# Shaping an antibody against a Streptomyces lipoprotein

The target is a lipoprotein from Streptomyces: MTFPAFRTYVTSLLTAGSLTAAAVSLTGCGLLGPSYDVKLEVAGPGSADIVYSFSGDNSGKTAVGQKLPWTKAQNVGFGFNEVSVNHPEPGTTCRIYVDDKLKDEQTKPDAKGYLSCYASLKR

The starting antibody Fv, with its heavy (HC) and light (LC) chains each numbered sequentially: VH: EVQLVESGGGLVQPGGSLRLSCAASGFTIDDYAMHWVRQAPGKGLEWVAYINPDRDFTYYADSVKGRFTISADTSKNTAYLQMNSLRAEDTAVYYCARQPGKYSIIIVYLDYWGQGTLVTVSS VL: DIQMTQSPSSLSASVGDRVTITCRASQSILFGLAWYQQKPGKAPKLLIYSASTLESGVPSRFSGSRSGTDFTLTISSLQPEDFATYYCQQLNGLSGVTFGQGTKVEIK

Computed backbone of the complex, before any changes:
Amino acid sequence: MTFPAFRTYVTSLLTAGSLTAAAVSLTGCGLLGPSYDVKLEVAGPGSADIVYSFSGDNSGKTAVGQKLPWTKAQNVGFGFNEVSVNHPEPGTTCRIYVDDKLKDEQTKPDAKGYLSCYASLKR
Amino acid sequence: EVQLVESGGGLVQPGGSLRLSCAASGFTIDDYAMHWVRQAPGKGLEWVAYINPDRDFTYYADSVKGRFTISADTSKNTAYLQMNSLRAEDTAVYYCARQPGKYSIIIVYLDYWGQGTLVTVSS
Amino acid sequence: DIQMTQSPSSLSASVGDRVTITCRASQSILFGLAWYQQKPGKAPKLLIYSASTLESGVPSRFSGSRSGTDFTLTISSLQPEDFATYYCQQLNGLSGVTFGQGTKVEIK
Repeated sequence: MTFPAFRTYVTSLLTAGSLTAAAVSLTGCGLLGPSYDVKLEVAGPGSADIVYSFSGDNSGKTAVGQKLPWTKAQNVGFGFNEVSVNHPEPGTTCRIYVDDKLKDEQTKPDAKGYLSCYASLKR
Repeated sequence: EVQLVESGGGLVQPGGSLRLSCAASGFTIDDYAMHWVRQAPGKGLEWVAYINPDRDFTYYADSVKGRFTISADTSKNTAYLQMNSLRAEDTAVYYCARQPGKYSIIIVYLDYWGQGTLVTVSS
Repeated sequence: DIQMTQSPSSLSASVGDRVTITCRASQSILFGLAWYQQKPGKAPKLLIYSASTLESGVPSRFSGSRSGTDFTLTISSLQPEDFATYYCQQLNGLSGVTFGQGTKVEIK
């Protein structure tokens, strides 16, 4: 399956400023400080149940039975970002990128069986 | 042996202030998130506040936002709850409690609790 | 906000009875919830985390289970020291940290 690359790219270019700034910041976030492009990633075999939170969220969100690799991205401000899998299959890895830079990567669950990655975005 | 010992409770007038302490032993407070949970006489448990191990991230129940501040001092291995603008409905036993997941804000359970300190807000 | 509805609010039982306490969450909680026991004048004690995992030192007569948004604490054979109030607590986020209203287990 192939998209016409220029048509998809032209559509993205016509909204490119919107994609970078409009996804999050045009609705009121961009006046109060820096914004960050945060990407959460879970890689490994099969599928997983994933719990995650982006900066500004009040509670965890769930993604049940997700085929790996899984990613979720959001433009956010200051705050705490997290992605976790409980009792992952061997070979499962979590990662968090902030503005395309790797900020955390974990391959070993903790003593309670959680594989978790975190990124704190501070003033 | 893990222990948490709260102190600083007492009788205070409405509008007053009080600082609670939670002295930890048997573990290093830098390795755990710490919580305050309160219980009004004859009532259930109400979560109050959270501080992460790095001290750069705090969360509060809506009922106390802007009035209460959680903090911690590594050199004394002690967590604190500064309570300002106290109201009659803040009357409760205040417990401190430990969360085993070091950085998580979405996977929360409290494996050790102190015995509590009573705060009474009354004329 | 996630609401926890705990039932029953109280129950009377005899030593040896099987006791079942339920918490229902208003939305899906992926990693389950925790259960606490509180005796009069004492702090709460963690019994179960992640819906069904016993905390170290908790007797095996305690068990937890999950079916969708319904979570159950079971005491298979009630002992004299189990007369207490039990609370559930959700595990999905700090602004959503809530306890159930409590279930008081009393001597029949």

Every structure and binding outcome here is predicted by computer, and none has been measured.

## The HC loops and their LC neighbors

Round 1 combines HC F57L/Y109K with LC S50K, and predicted affinity falls sharply. Originally, HC F57 rests on target G79 and F80, HC Y109 lies against target K112, and LC S50 hydrogen-bonds to target Y114. The variant cannot be placed reliably, though repulsion between the new lysines and target K112 is a plausible cause. The starting sequence remains the working design.

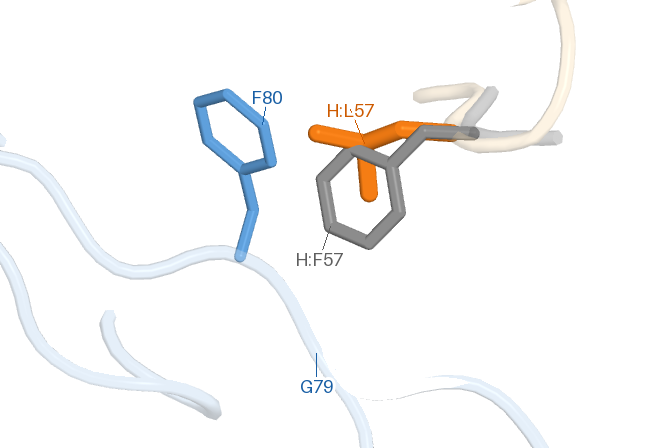
HC F57L, overlaid on the earlier pose near target G79 and F80, with the old side chain gray, the new one orange and target residues blue. These views use one predicted model apiece and draw its polar contacts as dashes; the discussion ignores those that don't recur across predictions.

Round 2 tries HC P100R with LC N92Y/L94Y and ranks lower. The original residues only brush the target: HC P100 at K112, LC N92 around V51 and G60, and LC L94 at N58. No dependable pose emerges, and these spots may lack room for larger side chains.

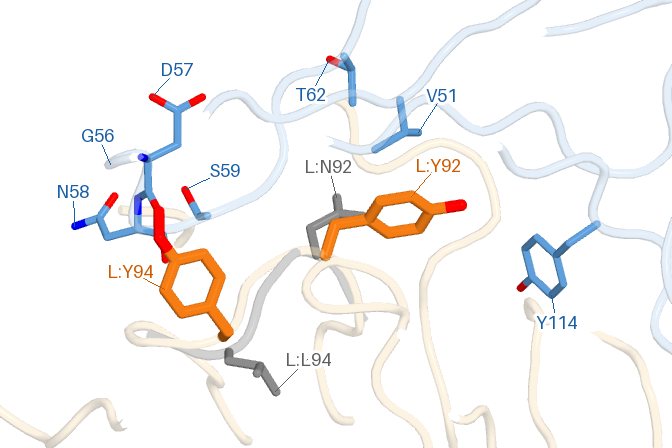
LC N92Y/L94Y beside target V51, N58, S59 and T62.

In round 3, HC Y103R/S104E scores about level with the working design and is not kept. The arginine preserves the tyrosine's packing on target Y118, adding contact with target Q106 and a salt bridge to target D104. The glutamate, however, gives up the serine's hydrogen bond to target E82. Gain and loss may cancel.

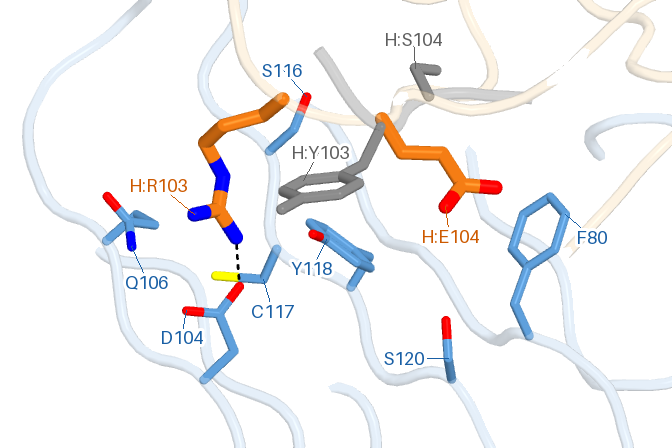
HC Y103R/S104E near target D104, Q106 and Y118, with the old binder overlaid on the new pose.

Round 4 pairs HC I106Y with LC G93N, and predicted binding is weaker. HC I106 normally nestles against target V51, Y52, G60 and E82, while LC G93 skims the target's N58 to G60 loop. Both replacements add bulk, so crowding is possible, but the variant's placement is too uncertain to tell.

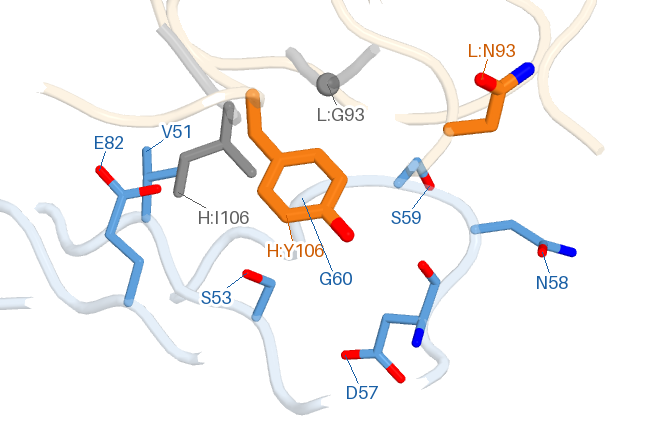
HC I106Y and LC G93N among target V51, N58, S59, G60 and E82.

With HC D56E/F57Y/Y109E in round 5, predicted affinity hardly moves. HC E56 still touches target K122 but loses the salt bridge, HC Y57 lets go of target G79 and F80, and HC E109 only grazes target K112. The contacts do not explain why these losses cost so little. The working design is still the original.

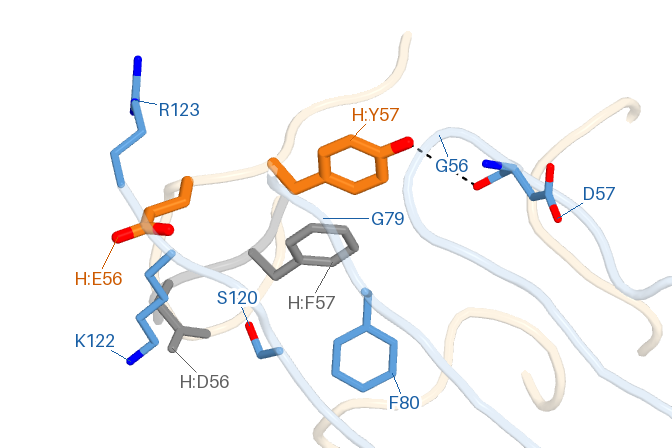
HC D56E/F57Y near target G79, F80 and K122.

## Around target V51 and Y114

Round 6 introduces HC G101L with LC F31K and scores far above the starting sequence, becoming the working design. The glycine has no lasting target contact, whereas leucine lies against target Y114, whose aromatic ring suits a nonpolar partner.

Meanwhile, LC K31 merely brushes target N86, surrendering the phenylalanine's packing on target V51, S84, V85, N86 and Y114. LC S50 switches its hydrogen bond from target Y114 to N86, and HC I106 reaches target S59. The leucine is a tempting explanation, but neither replacement is tested alone.

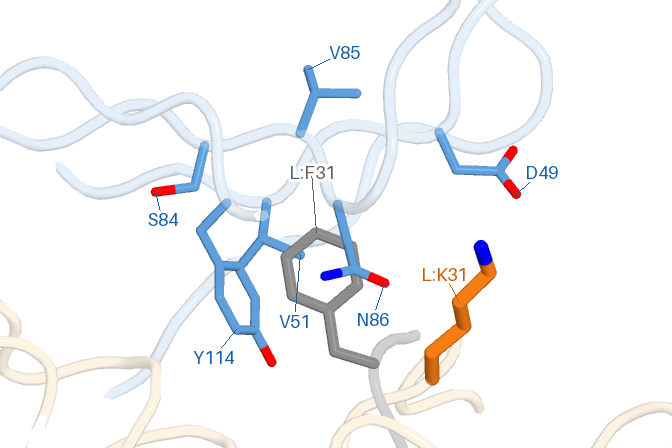
LC F31K beside target V51, S84, N86 and Y114.

Round 7 adds HC I107Y/Y109L and LC G93R, which rank lower and are dropped. HC Y107 extends from target Y114 to V51 and S84, while HC L109 and LC R93 firm up light contacts with target K112 and S59, respectively. Yet HC I106 loses target S53 and S59, and LC L30 loses target V64. The new packing may come at the expense of a better fit nearby.

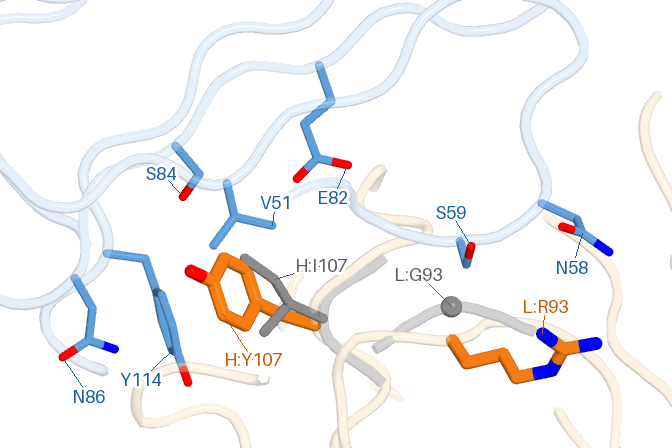
HC I107Y and LC G93R with target V51, S59, S84 and Y114.

For round 8, HC I106Y joins LC L30E/K31P, and predicted binding is much weaker. HC Y106 retains target S53, S59 and G60 but loses V51, Y52 and E82. LC E30 trades target D49, T62 and V64 for K61, and LC P31 grazes target T62 instead of N86. The binder shifts, breaking hydrogen bonds that include the backbone bond between HC I105 and target E82. Taken with round 4, this suggests that tyrosine fits poorly at HC 106.

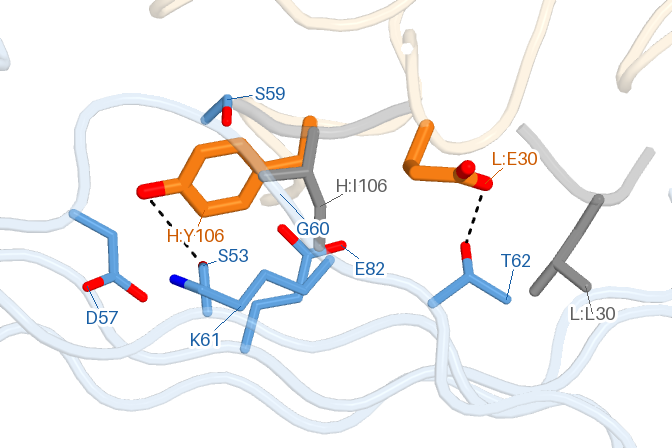
HC I106Y and LC L30E near target S53, S59, G60 and K61.

## The charged sites at target E82 and K112

Round 9 tests HC S104D with LC E55N and scores far below the working design. HC S104 ordinarily hydrogen-bonds to target E82, and LC E55 forms a salt bridge with target K112. There is no trustworthy new pose, but neutral asparagine cannot keep that bridge. Aspartate might also repel target E82, although round 3 tolerates an acid there alongside HC Y103R.

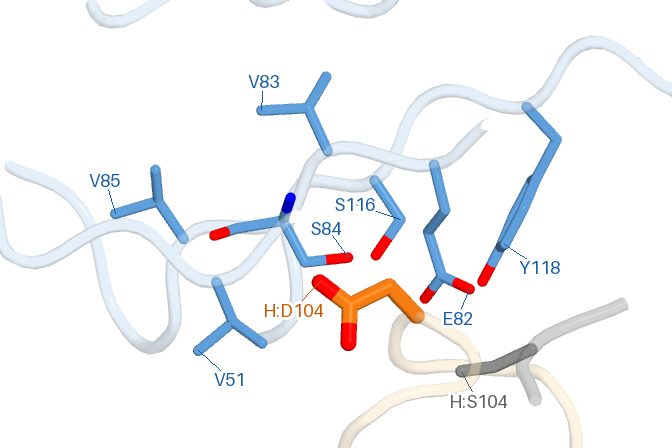
HC S104D, overlaid on the earlier pose near target E82, S116 and Y118.

In round 10, LC L30I/E55W brings a steep fall in predicted affinity. LC I30 contacts target V51, G60 and K61 in place of D49, T62 and V64, and LC N92 loses its hydrogen bond to target G60. The tryptophan leans on target K112 but cannot balance its charge. Losing that salt bridge is common to this round and the previous one, making it a likely contributor.

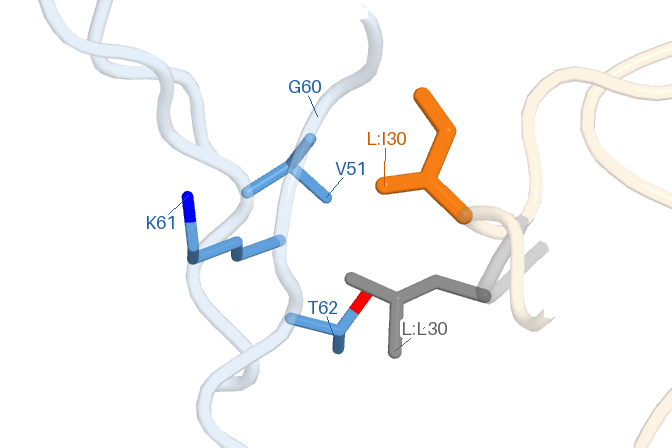
LC L30I near target V51, G60, K61 and T62, with the old binder overlaid on the new pose.

Round 11, HC S104K/I106K, ranks far lower. Both original residues touch target E82, so lysines might seem complementary, yet no convincing complex forms. Opposite charge probably cannot make up for the serine's short hydrogen-bonding side chain and the isoleucine's close nonpolar fit.

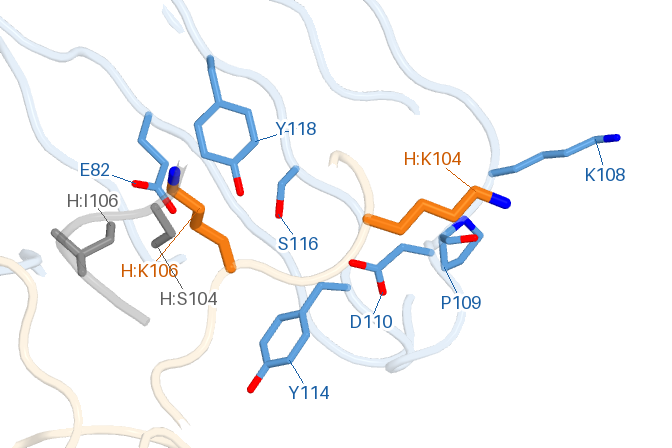
HC S104K/I106K, overlaid on the earlier pose with target E82, D110, Y114 and Y118.

## The aromatic contacts and their surroundings

Round 12 makes the replacements HC F57S/Y109N, and predicted binding is far weaker. In the working design, still that of round 6, HC F57 covers target F80 and HC Y109 lightly touches target K112 and Y114. The variant's pose is unresolved, but small polar residues presumably offer too little surface in place of the two rings.

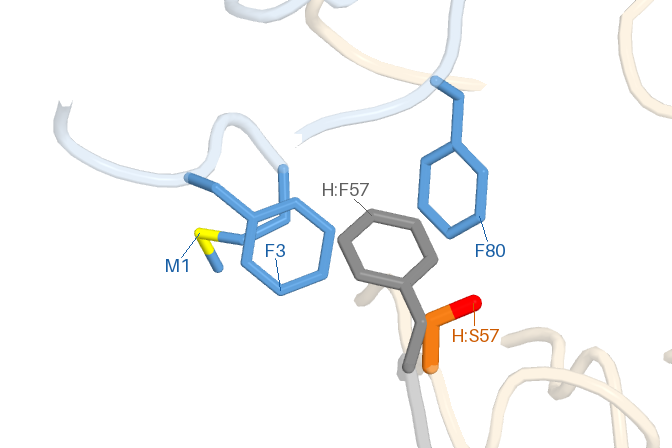
HC F57S, overlaid on the earlier pose beside target M1, F3 and F80.

Round 13 makes the replacements HC R55M/Y109F, and predicted affinity rises, so both enter the working design. HC 55 has no stable target contact before or after. HC F109 settles against target K112 and Y114, which the tyrosine only skims, and HC D111 also gains contact with target K112. Removing the hydroxyl may let the ring sit closer, though an indirect effect of the methionine remains possible.

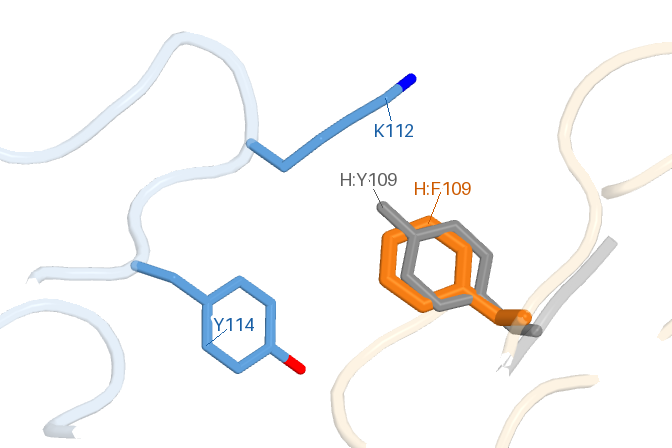
HC Y109F beside target K112 and Y114.

Round 14 combines HC D30S/L110F with LC L30I, ranks higher and is kept. Neither HC position has a lasting target contact in either form, and LC I30 just grazes target T62, where leucine presses on T62 and V64. Elsewhere, HC I105 and LC S95 gain packing on target N58 and HC I107 reaches target V51, while LC N92 loses its hydrogen bond to target G60. The benefit may come from loops resettling. LC L30I also appears in round 10's loss, so it earns no separate credit.

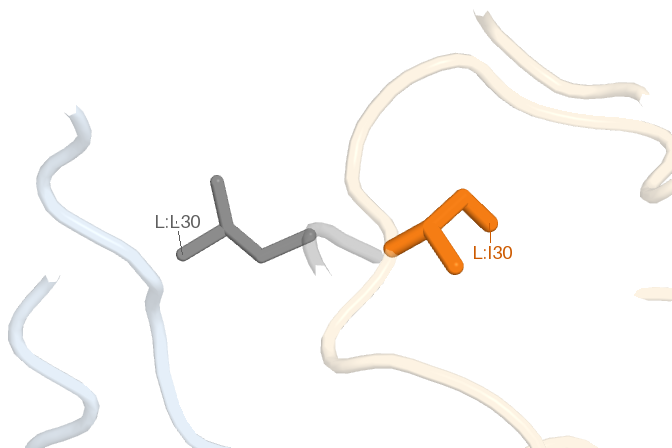
LC L30I, with the old binder overlaid on the new pose and no target residue near enough to draw.

## The interface as a whole

The best design overall comes from round 14 and carries HC D30S/R55M/G101L/Y109F/L110F with LC L30I/F31K. Its predicted binding is far stronger than the starting design's, and its interface is modelled with confidence.

Its sequence is: VH: EVQLVESGGGLVQPGGSLRLSCAASGFTISDYAMHWVRQAPGKGLEWVAYINPDMDFTYYADSVKGRFTISADTSKNTAYLQMNSLRAEDTAVYYCARQPLKYSIIIVFFDYWGQGTLVTVSS VL: DIQMTQSPSSLSASVGDRVTITCRASQSIIKGLAWYQQKPGKAPKLLIYSASTLESGVPSRFSGSRSGTDFTLTISSLQPEDFATYYCQQLNGLSGVTFGQGTKVEIK

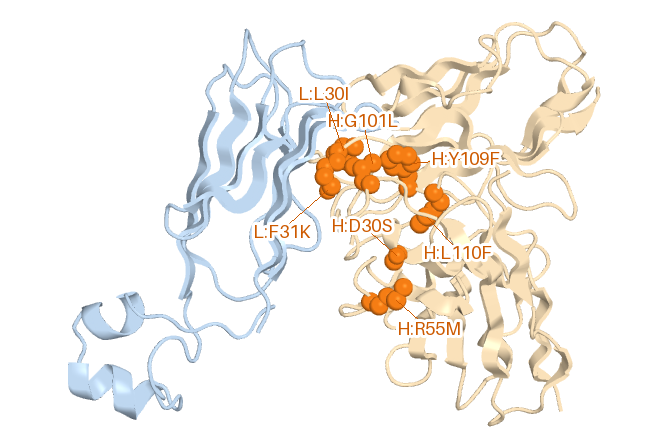
The final complex, with the target pale blue, the binder pale orange and side chains that differ from the start as orange spheres.

The predictions favor a largely nonpolar third HC loop. HC L101 and F109 cover target K112 and Y114, HC Y103 meets target Y118, and the isoleucines at HC 105 to 107 span target F80, V51 and their neighbors. An aromatic residue also seems preferred at HC 57, beside target F80.

Around that core, the favored polar contacts are specific. Acidic HC D54 and D56 pair with target K122, while HC D111 and LC E55 pair with target K112. Serines supply hydrogen bonds from HC 104 to target E82, LC 50 to target N86 and LC 95 to target S59. LC K31 now reaches the backbone of target S59 as well.

Because replacements always come in groups, the cautions are inferences too. The predictions argue against tyrosine or lysine at HC 106, removing the acid at LC 55, stripping the rings from HC 57 and 109 together, and adding bulk at LC 92 to 94.